# Shaping a minibinder for a PAAR repeat-containing protein

The target is a PAAR repeat-containing protein from Burkholderiaceae: MKEREIIYWVATVGSTTERGGRISKVSRGAEFDGFKAALVGDTVTCDDGTEAIILDGSGFAAMWADKPFALVGSRLSNGDRIATTPQTAFGIPVKEGVTIPGLFEPGYVAPRASDAGSDHV

The starting binder has 72 residues: MLEEIYEKLLSLEKKGDVEGMLKVIEKYMKEVKDPEVENHLGMIEFWLENLPEYRKEIKPLIKMFYDEFVNQ

Here is the predicted structure of the unmutated complex.
């Protein structure tokens, strides 16, 4: 028996947006099921030929080079949203009672582990 | 030394030894000074502490460590 769960799948090259944009290139080479994953800060090629910037994503749940992955549902700088992804191999499960730091939070920066040890006792 | 961290985490994940993986991360977190490596280990630690029932998702996170930091 499965509780209702929500999984936000990682967006990749080939993902489309609500306003008809598409992720055509990514800055890093992480792959899920052979699709190159997009990160916060990567761009979407919009239907009108302009580019928009991916603003939020997975937060601390999944990061590559200090950047969260873009997800289905991630917001873009022009008000668009990522709507689809070609892969269902990796996603961020949202579970009641568990807070994912930075999930869908624009400008999220991962805490560094060394900051937790700045105690001078 | 990053390859050693990968091998230990992979071996322990195969055994389902969540506590063992947490101890490895905590030990090496103190020794590794690259902020990107520290962040990645902290991410795996977060899954182990809060989302341990999603073990299948932890394995790709360990592979990402290898791909980003070991197999350069």
């Amino acid at each position: 028996m499965k509780e209702r769960e929500i999984i936000y799948w990682v967006a990749t090259v080939g993902s489309t947006t609500e306003r008809g944009g598409r992720i055509s290139k990514v800055s890093r080479g992480a792959e899920f099921d052979g699709f190159k994953a997009a990160l916060v800060g990567d761009t979407v090629t919009c239907d009108d030929g302009t580019e928009a910037i991916i603003l939020d994503g997975s937060g601390f749940a999944a990061m590559w080079a200090d950047k969260p992955f873009a997800l289905v549902g991630s917001r873009l700088s022009n008000g668009d949203r990522i709507a689809t992804t070609p892969q269902t191999a990796f996603g961020i499960p949202v579970k009641e009672g568990v807070t994912i730091p930075g999930l869908f939070e624009p400008g999220y920066v991962a805490p560094r582990a060394s900051d937790a040890g700045s105690d001078h006792v | 030394m990053l390859e050693e961290i990968y091998e230990k985490l992979l071996s322990l994940e195969k055994k389902g030894d969540v506590e063992g993986m947490l101890k490895v991360i905590e030990k090496y977190m103190k020794e590794v000074k690259d902020p990107e490596v520290e962040n990645h280990l902290g991410m795996i630690e977060f899954w182990l502490e809060n989302l341990p029932e999603y073990r299948k998702e932890i394995k790709p996170l360990i592979k990402m460590f290898y791909d980003e930091f070991v197999n350069q």

The site is mostly loops. It includes the target's hydrophobic stretch from Phe60 to Trp64, its Phe32, Phe69 and Phe90 rings, and its segment from Pro93 to Pro101. The binder meets these with helices 3 and 4 and the loop between them.

All structures and outcomes here are computed, with no experimental confirmation. Each step changes binder residues in the template, the best design so far.

## 1. Positions 35, 36 and 68

Binder Pro35 grazes target Arg112, Glu36 sits near the target's like-charged Asp66, and Glu68 rests on target Trp64. What is the expected outcome of Pro35→Val, Glu36→Asp and Glu68→Gly?

Binding is predicted to be about unchanged, so the template stays. Val35 meets Arg112 more fully, while Asp36 and Gly68 only brush their partners. Small gains and losses may cancel.

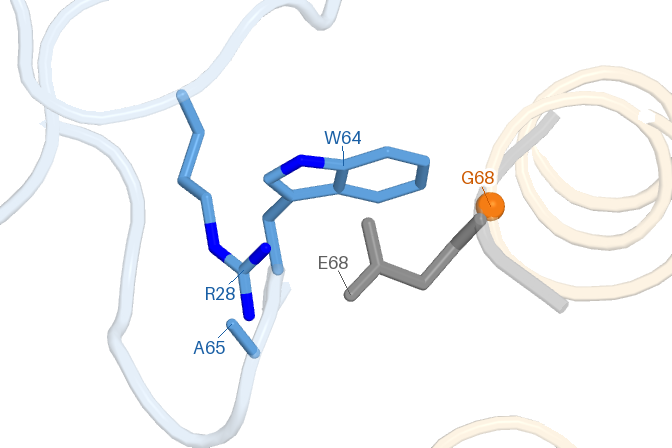
Glu68→Gly beside target Trp64 and Ala65, with the old side chain gray, the new one orange and target residues blue. The close-ups each come from a single predicted structure, whose polar contacts are dashed; the text goes by what most predictions agree on, which may be fewer bonds.

## 2. Positions 57 and 61

In helix 4, Glu57 lies against target Phe90, and Leu61 skims target Ala61 and Phe90. What happens when the binder carries Glu57→Lys and Leu61→Phe?

Predicted binding deteriorates, and both are dropped. The binder cannot be placed reliably, so crowding by the new ring is only a guess.

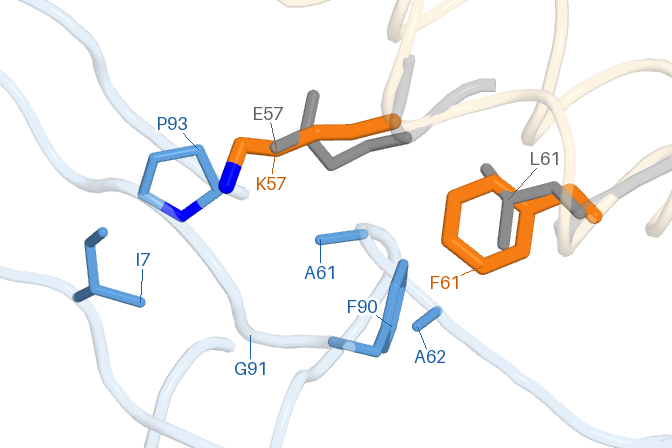
Glu57→Lys and Leu61→Phe near target Ala61 and Phe90.

## 3. Positions 38, 43 and 53

Met43, in helix 3, covers target Phe60 through Met63. Binder Glu38 has no steady partner, and Glu53 forms a salt bridge with target Lys95. What do Glu38→Gln, Met43→Ile and Glu53→Lys do to affinity?

They reduce predicted affinity, and the template stands. The pose is uncertain, but branched isoleucine may fit poorly where methionine can bend, and Lys53 may repel target Lys95.

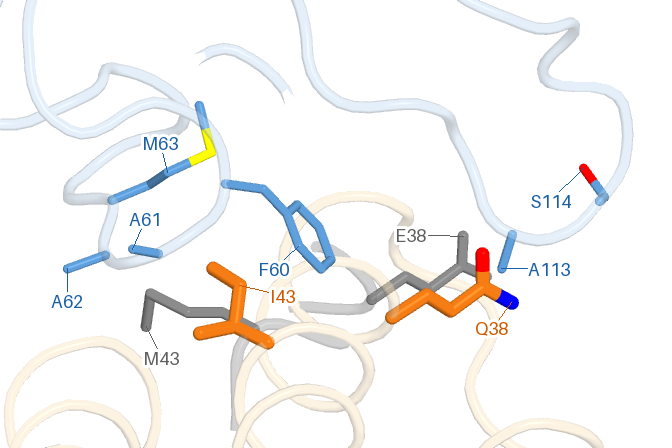
Met43→Ile and Glu38→Gln with target Phe60 through Met63 and Ala113.

## 4. Positions 36, 54 and 64

Consider Glu36→Asn, Tyr54→Leu and Met64→Trp. Glu36 neighbors target Asp66, Tyr54 touches target Pro93 and Lys95, and Met64 nestles among target Phe32, Trp64 and Phe69. Do they raise, lower or preserve binding?

They lower it in the prediction and are discarded. No dependable pose emerges; tryptophan may be too bulky for that aromatic cluster.

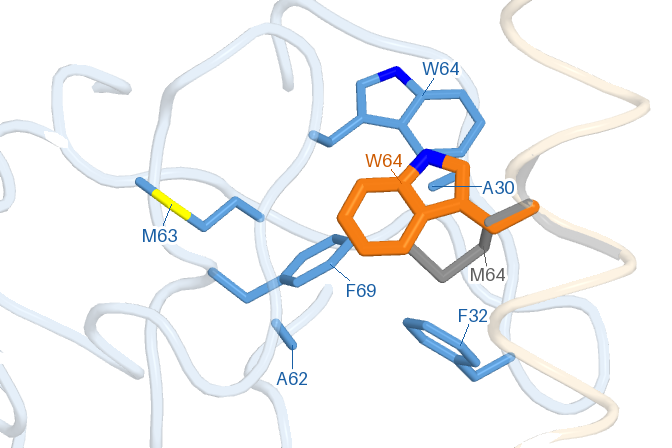
Met64→Trp, laid onto the template's pose, among target Phe32, Trp64 and Phe69.

## 5. Positions 43 and 46

Met43 lies along target Phe60 through Met63, and a helical turn away, Phe46 contacts target Phe60, Ile100 and Pro101. What should we expect from Met43→Asp and Phe46→Tyr?

Predicted binding is greatly diminished, and neither is kept. The complex is too uncertain to read, though burying aspartate's charge against hydrophobic residues is plausibly costly.

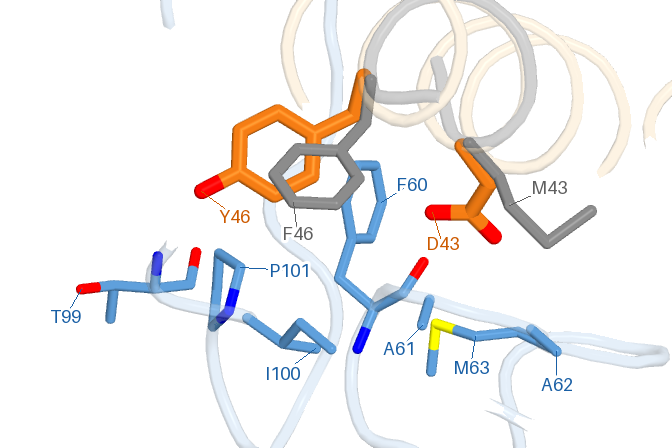
Phe46→Tyr and Met43→Asp, laid onto the template's pose, near target Phe60, Met63 and Ile100.

## 6. Positions 43 and 51

Met43 covers the same hydrophobic stretch, while Leu51, in the binder's loop, leans on target Lys95 and Val98. How does binding respond to Met43→Gln and Leu51→Lys?

It is predicted to deteriorate, leaving the template in place. There is no trustworthy pose, but making both side chains polar probably sacrifices hydrophobic contact.

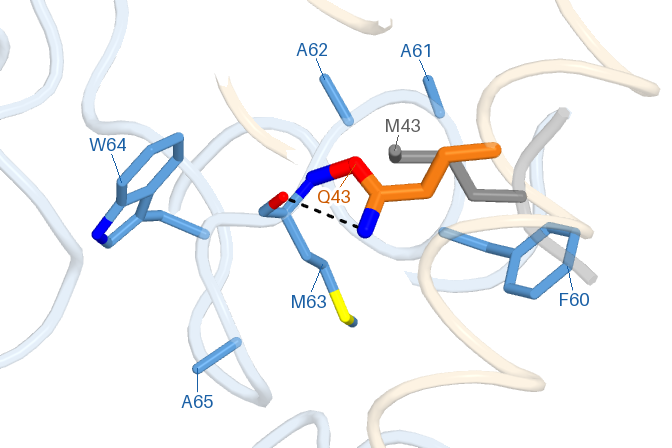
Met43→Gln beside target Phe60 through Ala65.

## 7. Positions 51 and 54

Within the binder's loop, Leu51 touches target Lys95 and Val98, and Tyr54 touches target Pro93 and Lys95. What do Leu51→Phe and Tyr54→Lys do to affinity?

They raise predicted affinity, and this becomes the template. Phe51 keeps leucine's partners and adds Pro93, while Lys54 makes no lasting contact. Binder Arg55 now reaches target Glu5 and Pro93, and binder Lys56 hydrogen-bonds to the target's Thr88 backbone, although the Glu53 salt bridge is lost. The broader ring and these rearrangements may both contribute.

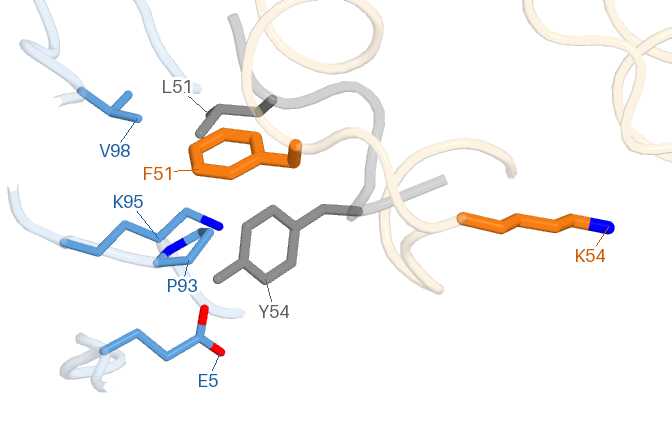
Leu51→Phe and Tyr54→Lys with target Glu5, Pro93, Lys95 and Val98.

## 8. Positions 51, 55 and 64

Take Phe51→Tyr, Arg55→Tyr and Met64→Phe. Phe51 covers target Pro93, Lys95 and Val98, Arg55 pairs with target Glu5, and Met64 sits in the aromatic cluster. Does binding rise, fall or hold?

Modelled binding falls, so all are rejected. Tyr51 hydrogen-bonds to the Pro93 backbone and Phe64 adds target Ala30, but Tyr55 disengages. Binder Lys54 takes over Glu5, so the contacts do not readily explain the decline.

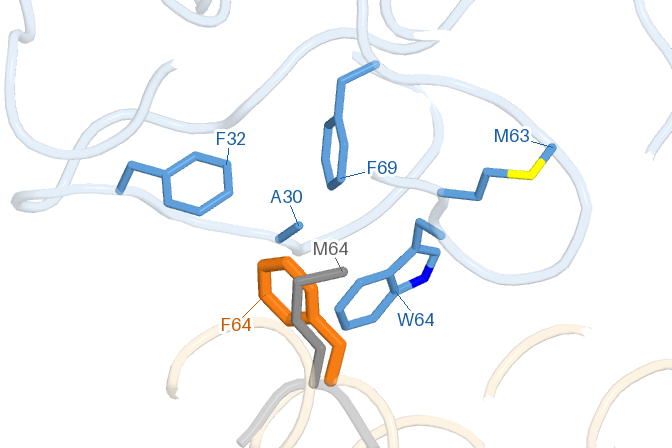
Met64→Phe among target Ala30, Phe32, Trp64 and Phe69.

## 9. Positions 43 and 68

Met43 now contacts target Phe60 through Ala62. Glu68 rests on target Trp64 and hydrogen-bonds to the target's Ala65 backbone. What is the expected outcome of Met43→Arg and Glu68→Gln?

Predicted binding is greatly diminished, and the template stays. With no reliable pose, contacts offer no explanation.

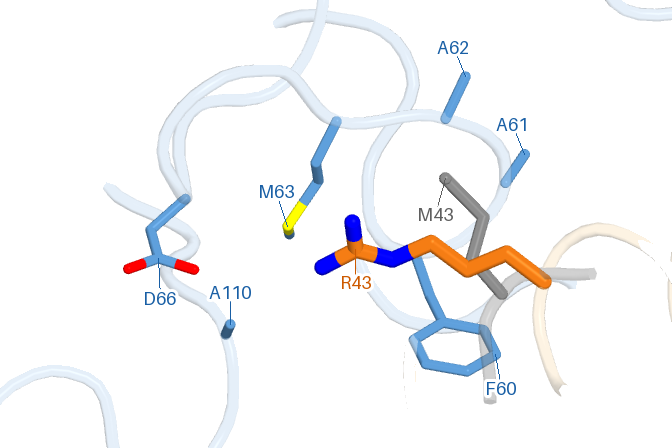
Met43→Arg near target Phe60 through Met63 and Asp66.

## 10. Positions 42, 43 and 68

Binder Gly42 just grazes target Phe60, and Met43 and Glu68 start as before. What happens with Gly42→Ala, Met43→Arg and Glu68→Gln together?

Predicted binding improves, and all three enter the template. Arg43 lies along target Phe60 through Met63 and hydrogen-bonds to the Phe60 backbone, while Gln68 keeps glutamate's contacts.

Only Ala42 separates this design from the previous attempt, yet it hardly touches the target. Alanine favors helices more than glycine does, so it may steady helix 3 enough to seat the arginine.

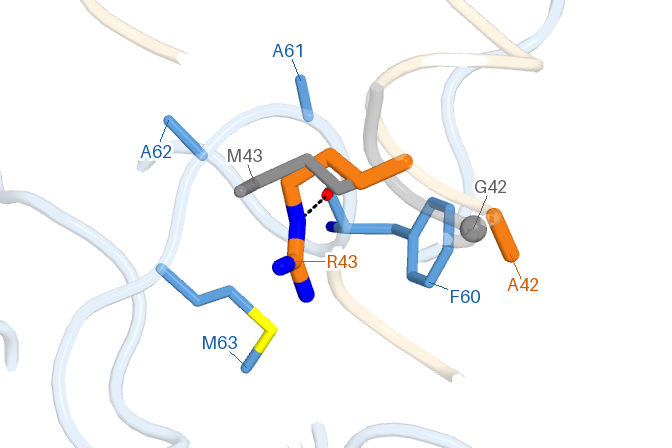
Met43→Arg and Gly42→Ala beside target Phe60 through Met63.

## 11. Positions 43, 46 and 68

Arg43 bonds to the target's Phe60 backbone, Phe46 meets target Ile100 and Pro101, and Gln68 engages target Trp64 and Ala65. What do Arg43→Lys, Phe46→Leu and Gln68→Tyr do to affinity?

They sharply reduce predicted affinity and are dropped. No pose is convincing. Lysine may miss arginine's hydrogen bond and leucine may lack the ring's reach, but the effects cannot be separated.

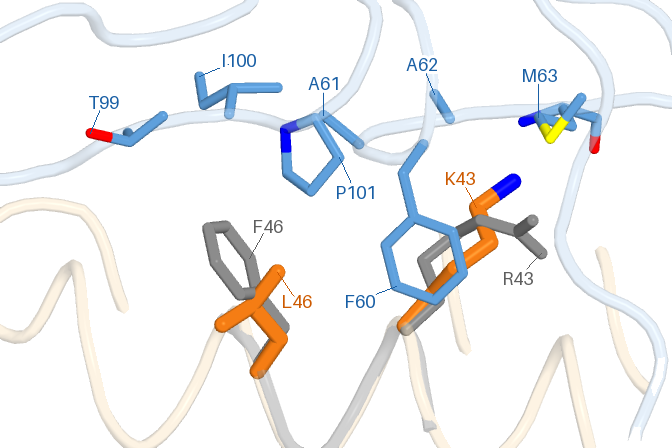
Arg43→Lys and Phe46→Leu, laid onto the template's pose, near target Phe60, Ile100 and Pro101.

## 12. Positions 45, 57 and 60

Consider Glu45→Gln, Glu57→Ala and Pro60→Ile. Glu45 has no regular partner, while Glu57 and Pro60, in helix 4, both touch target Phe90. Is binding raised, lowered or preserved?

It is raised in the prediction, and all three carry forward. Ala57 retains Phe90, and Ile60 spans target Phe32 and Phe90. Binder Trp47 also reaches Phe90, and binder Asn50 and Glu53 bond to target Lys95, while Arg55 and Lys56 lose their polar links to the target. Replacing proline may both regularize the helix and extend its hydrophobic face.

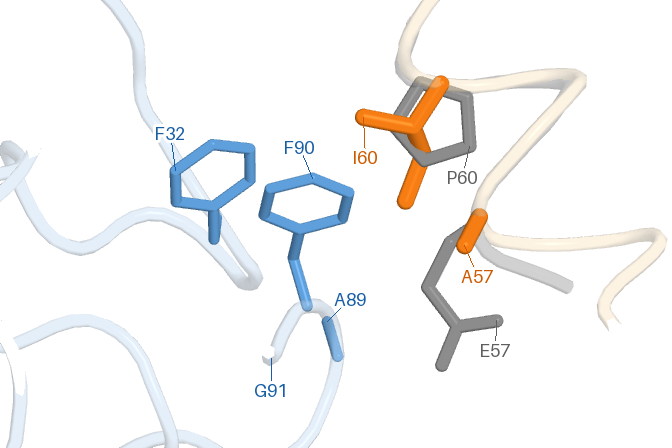
Pro60→Ile and Glu57→Ala beside target Phe32 and Phe90.

## 13. Positions 25 and 38

Ile25, in helix 2, makes no steady target contact, and Glu38, in helix 3, brushes target Ala113. What should we expect from Ile25→Ala and Glu38→Ile?

Improved binding is predicted, and the template takes both. Ile38 settles against Ala113, plausibly because a nonpolar side chain suits that methyl group. An indirect contribution from Ala25 remains possible.

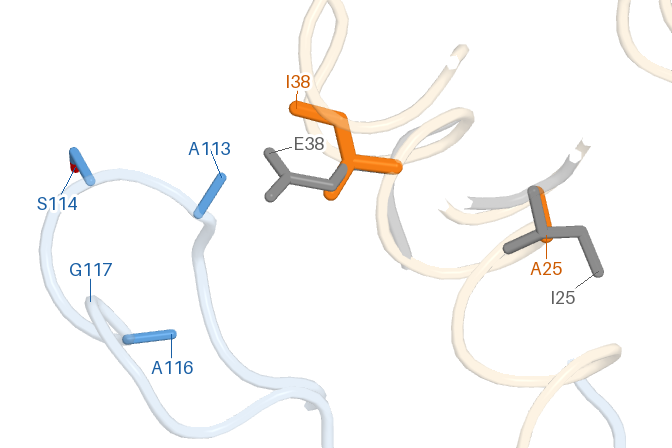
Glu38→Ile and Ile25→Ala, shown with target Ala113 and Ser114.

## 14. Positions 43 and 68

Arg43 spans target Phe60 through Met63, and Gln68 contacts target Trp64 and Ala65. What happens when Arg43→Met and Gln68→Glu restore the starting residues?

Predicted binding deteriorates greatly, so the template stands. Glu68 keeps the same contacts, but Met43 touches only target Ala61 and Ala62, without the backbone hydrogen bond. Binder Asn50 also loses its bond to target Lys95. Position 43 looks the likelier cause, although the added negative charge at 68 could matter.

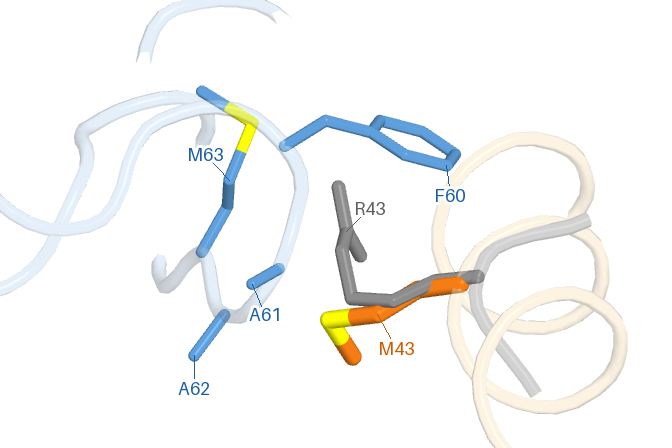
Arg43→Met beside target Phe60 through Met63.

## 15. Positions 43, 51 and 61

Arg43 holds the target's Phe60 backbone, Phe51 covers target Pro93, Lys95 and Val98, and Leu61 meets target Phe90. What do Arg43→Lys, Phe51→Trp and Leu61→Met do to affinity?

They reduce computed affinity, and none is kept. Lys43 stays against the target but lacks the hydrogen bond, Trp51 trades Lys95 for target Ile100, and Met61 retains Phe90. This suggests, without proving it, that positive charge alone cannot replace arginine.

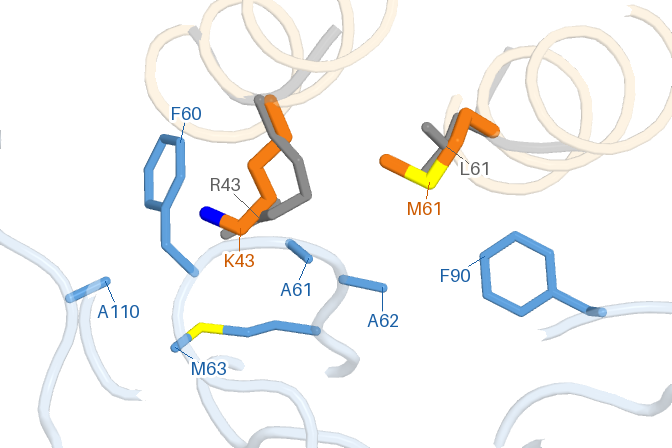
Arg43→Lys and Leu61→Met with target Phe60, Met63 and Phe90.

## 16. Positions 43 and 47

Take Arg43→Ile and Trp47→Asp. The old side chains hydrogen-bond to the target backbone at Phe60 and Ala61 respectively, and Trp47 also lies against target Phe90 and Pro93. Does binding rise, fall or hold?

Predicted binding falls steeply, and both are discarded. The binder's placement is uncertain, but neither new side chain can donate those hydrogen bonds, and aspartate probably suits the nonpolar surroundings poorly.

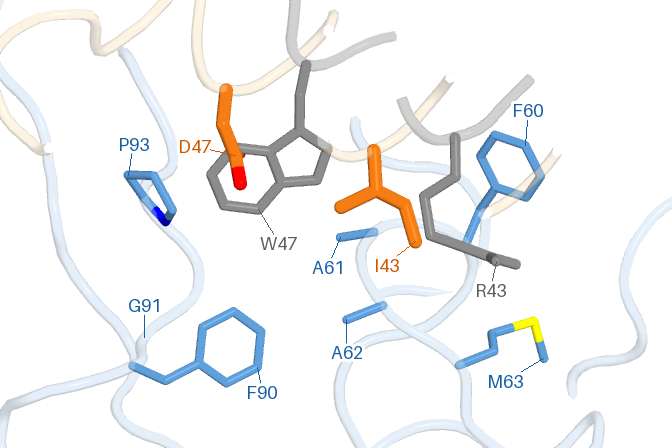
Arg43→Ile and Trp47→Asp near target Phe60, Ala61, Phe90 and Pro93.

## 17. Positions 49 and 53

Binder Glu49 has no steady partner. Glu53 pairs with target Lys95 but also sits near the target's negative Glu5. What is the expected outcome of Glu49→Lys and Glu53→Gln?

Predicted binding is about level, and the template stays. Lys49 remains unengaged, and Gln53 only skims Glu5 and Lys95. Losing an attraction may be offset by relieving a repulsion.

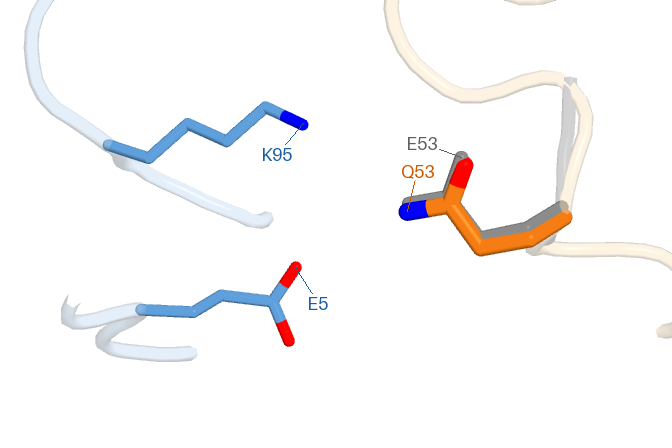
Glu53→Gln with target Glu5 and Lys95.

## 18. Positions 36, 39 and 46

Along helix 3, Glu36 touches target Asp66, Asn39 hydrogen-bonds to the target's Pro111 backbone, and Phe46 meets target Ile100 and Pro101. What happens with Glu36→Asp, Asn39→Asp and Phe46→Met?

Predicted binding deteriorates greatly, and all are rejected. Asp36 loses contact, Asp39 touches target Arg112 but gives up the hydrogen bond, and Met46 shifts to target Ala61. Losing both the amide donor and the ring is a plausible cause.

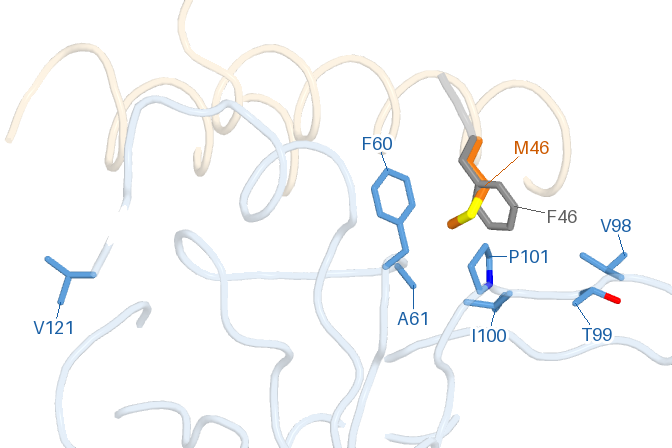
Phe46→Met with target Ala61, Ile100 and Pro101.

## What the target asks of a binder

The best design comes from step 13 and includes the changes from steps 7, 10 and 12. It has a confidently modelled interface and is predicted to bind far better than the start.

Its sequence is: MLEEIYEKLLSLEKKGDVEGMLKVAEKYMKEVKDPEVINHLARIQFWLENFPEKRKAIKILIKMFYDQFVNQ

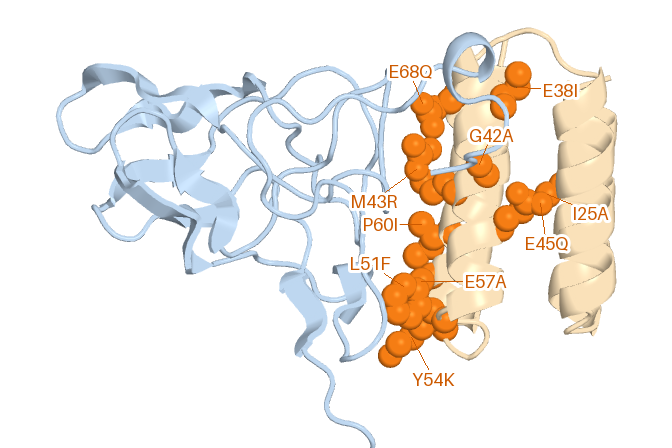
The final complex, with the target pale blue, the binder pale orange and side chains that differ from the start as orange spheres.

The predictions favor hydrophobic contact combined with hydrogen bonds to the target's loop backbone. On binder helix 3, that means donors at Asn39, Arg43 and Trp47, a ring at Phe46 and nonpolar Ile38. Arginine at 43 is favored only with alanine, rather than glycine, beside it at 42.

In the binder's loop they favor Phe51 against target Pro93 and Val98, while the Glu53 salt bridge seems dispensable. On helix 4 they favor nonpolar Ala57, Ile60 and Leu61 around target Phe90, flexible Met64 in the aromatic cluster, and Gln68 beside target Trp64.

They disfavor designs that shorten binder Arg43, replace Phe46 or Trp47, put acids at 39, 43 or 47, or place rings at 61 or 64. Those changes always came with others, so each warning is an inference.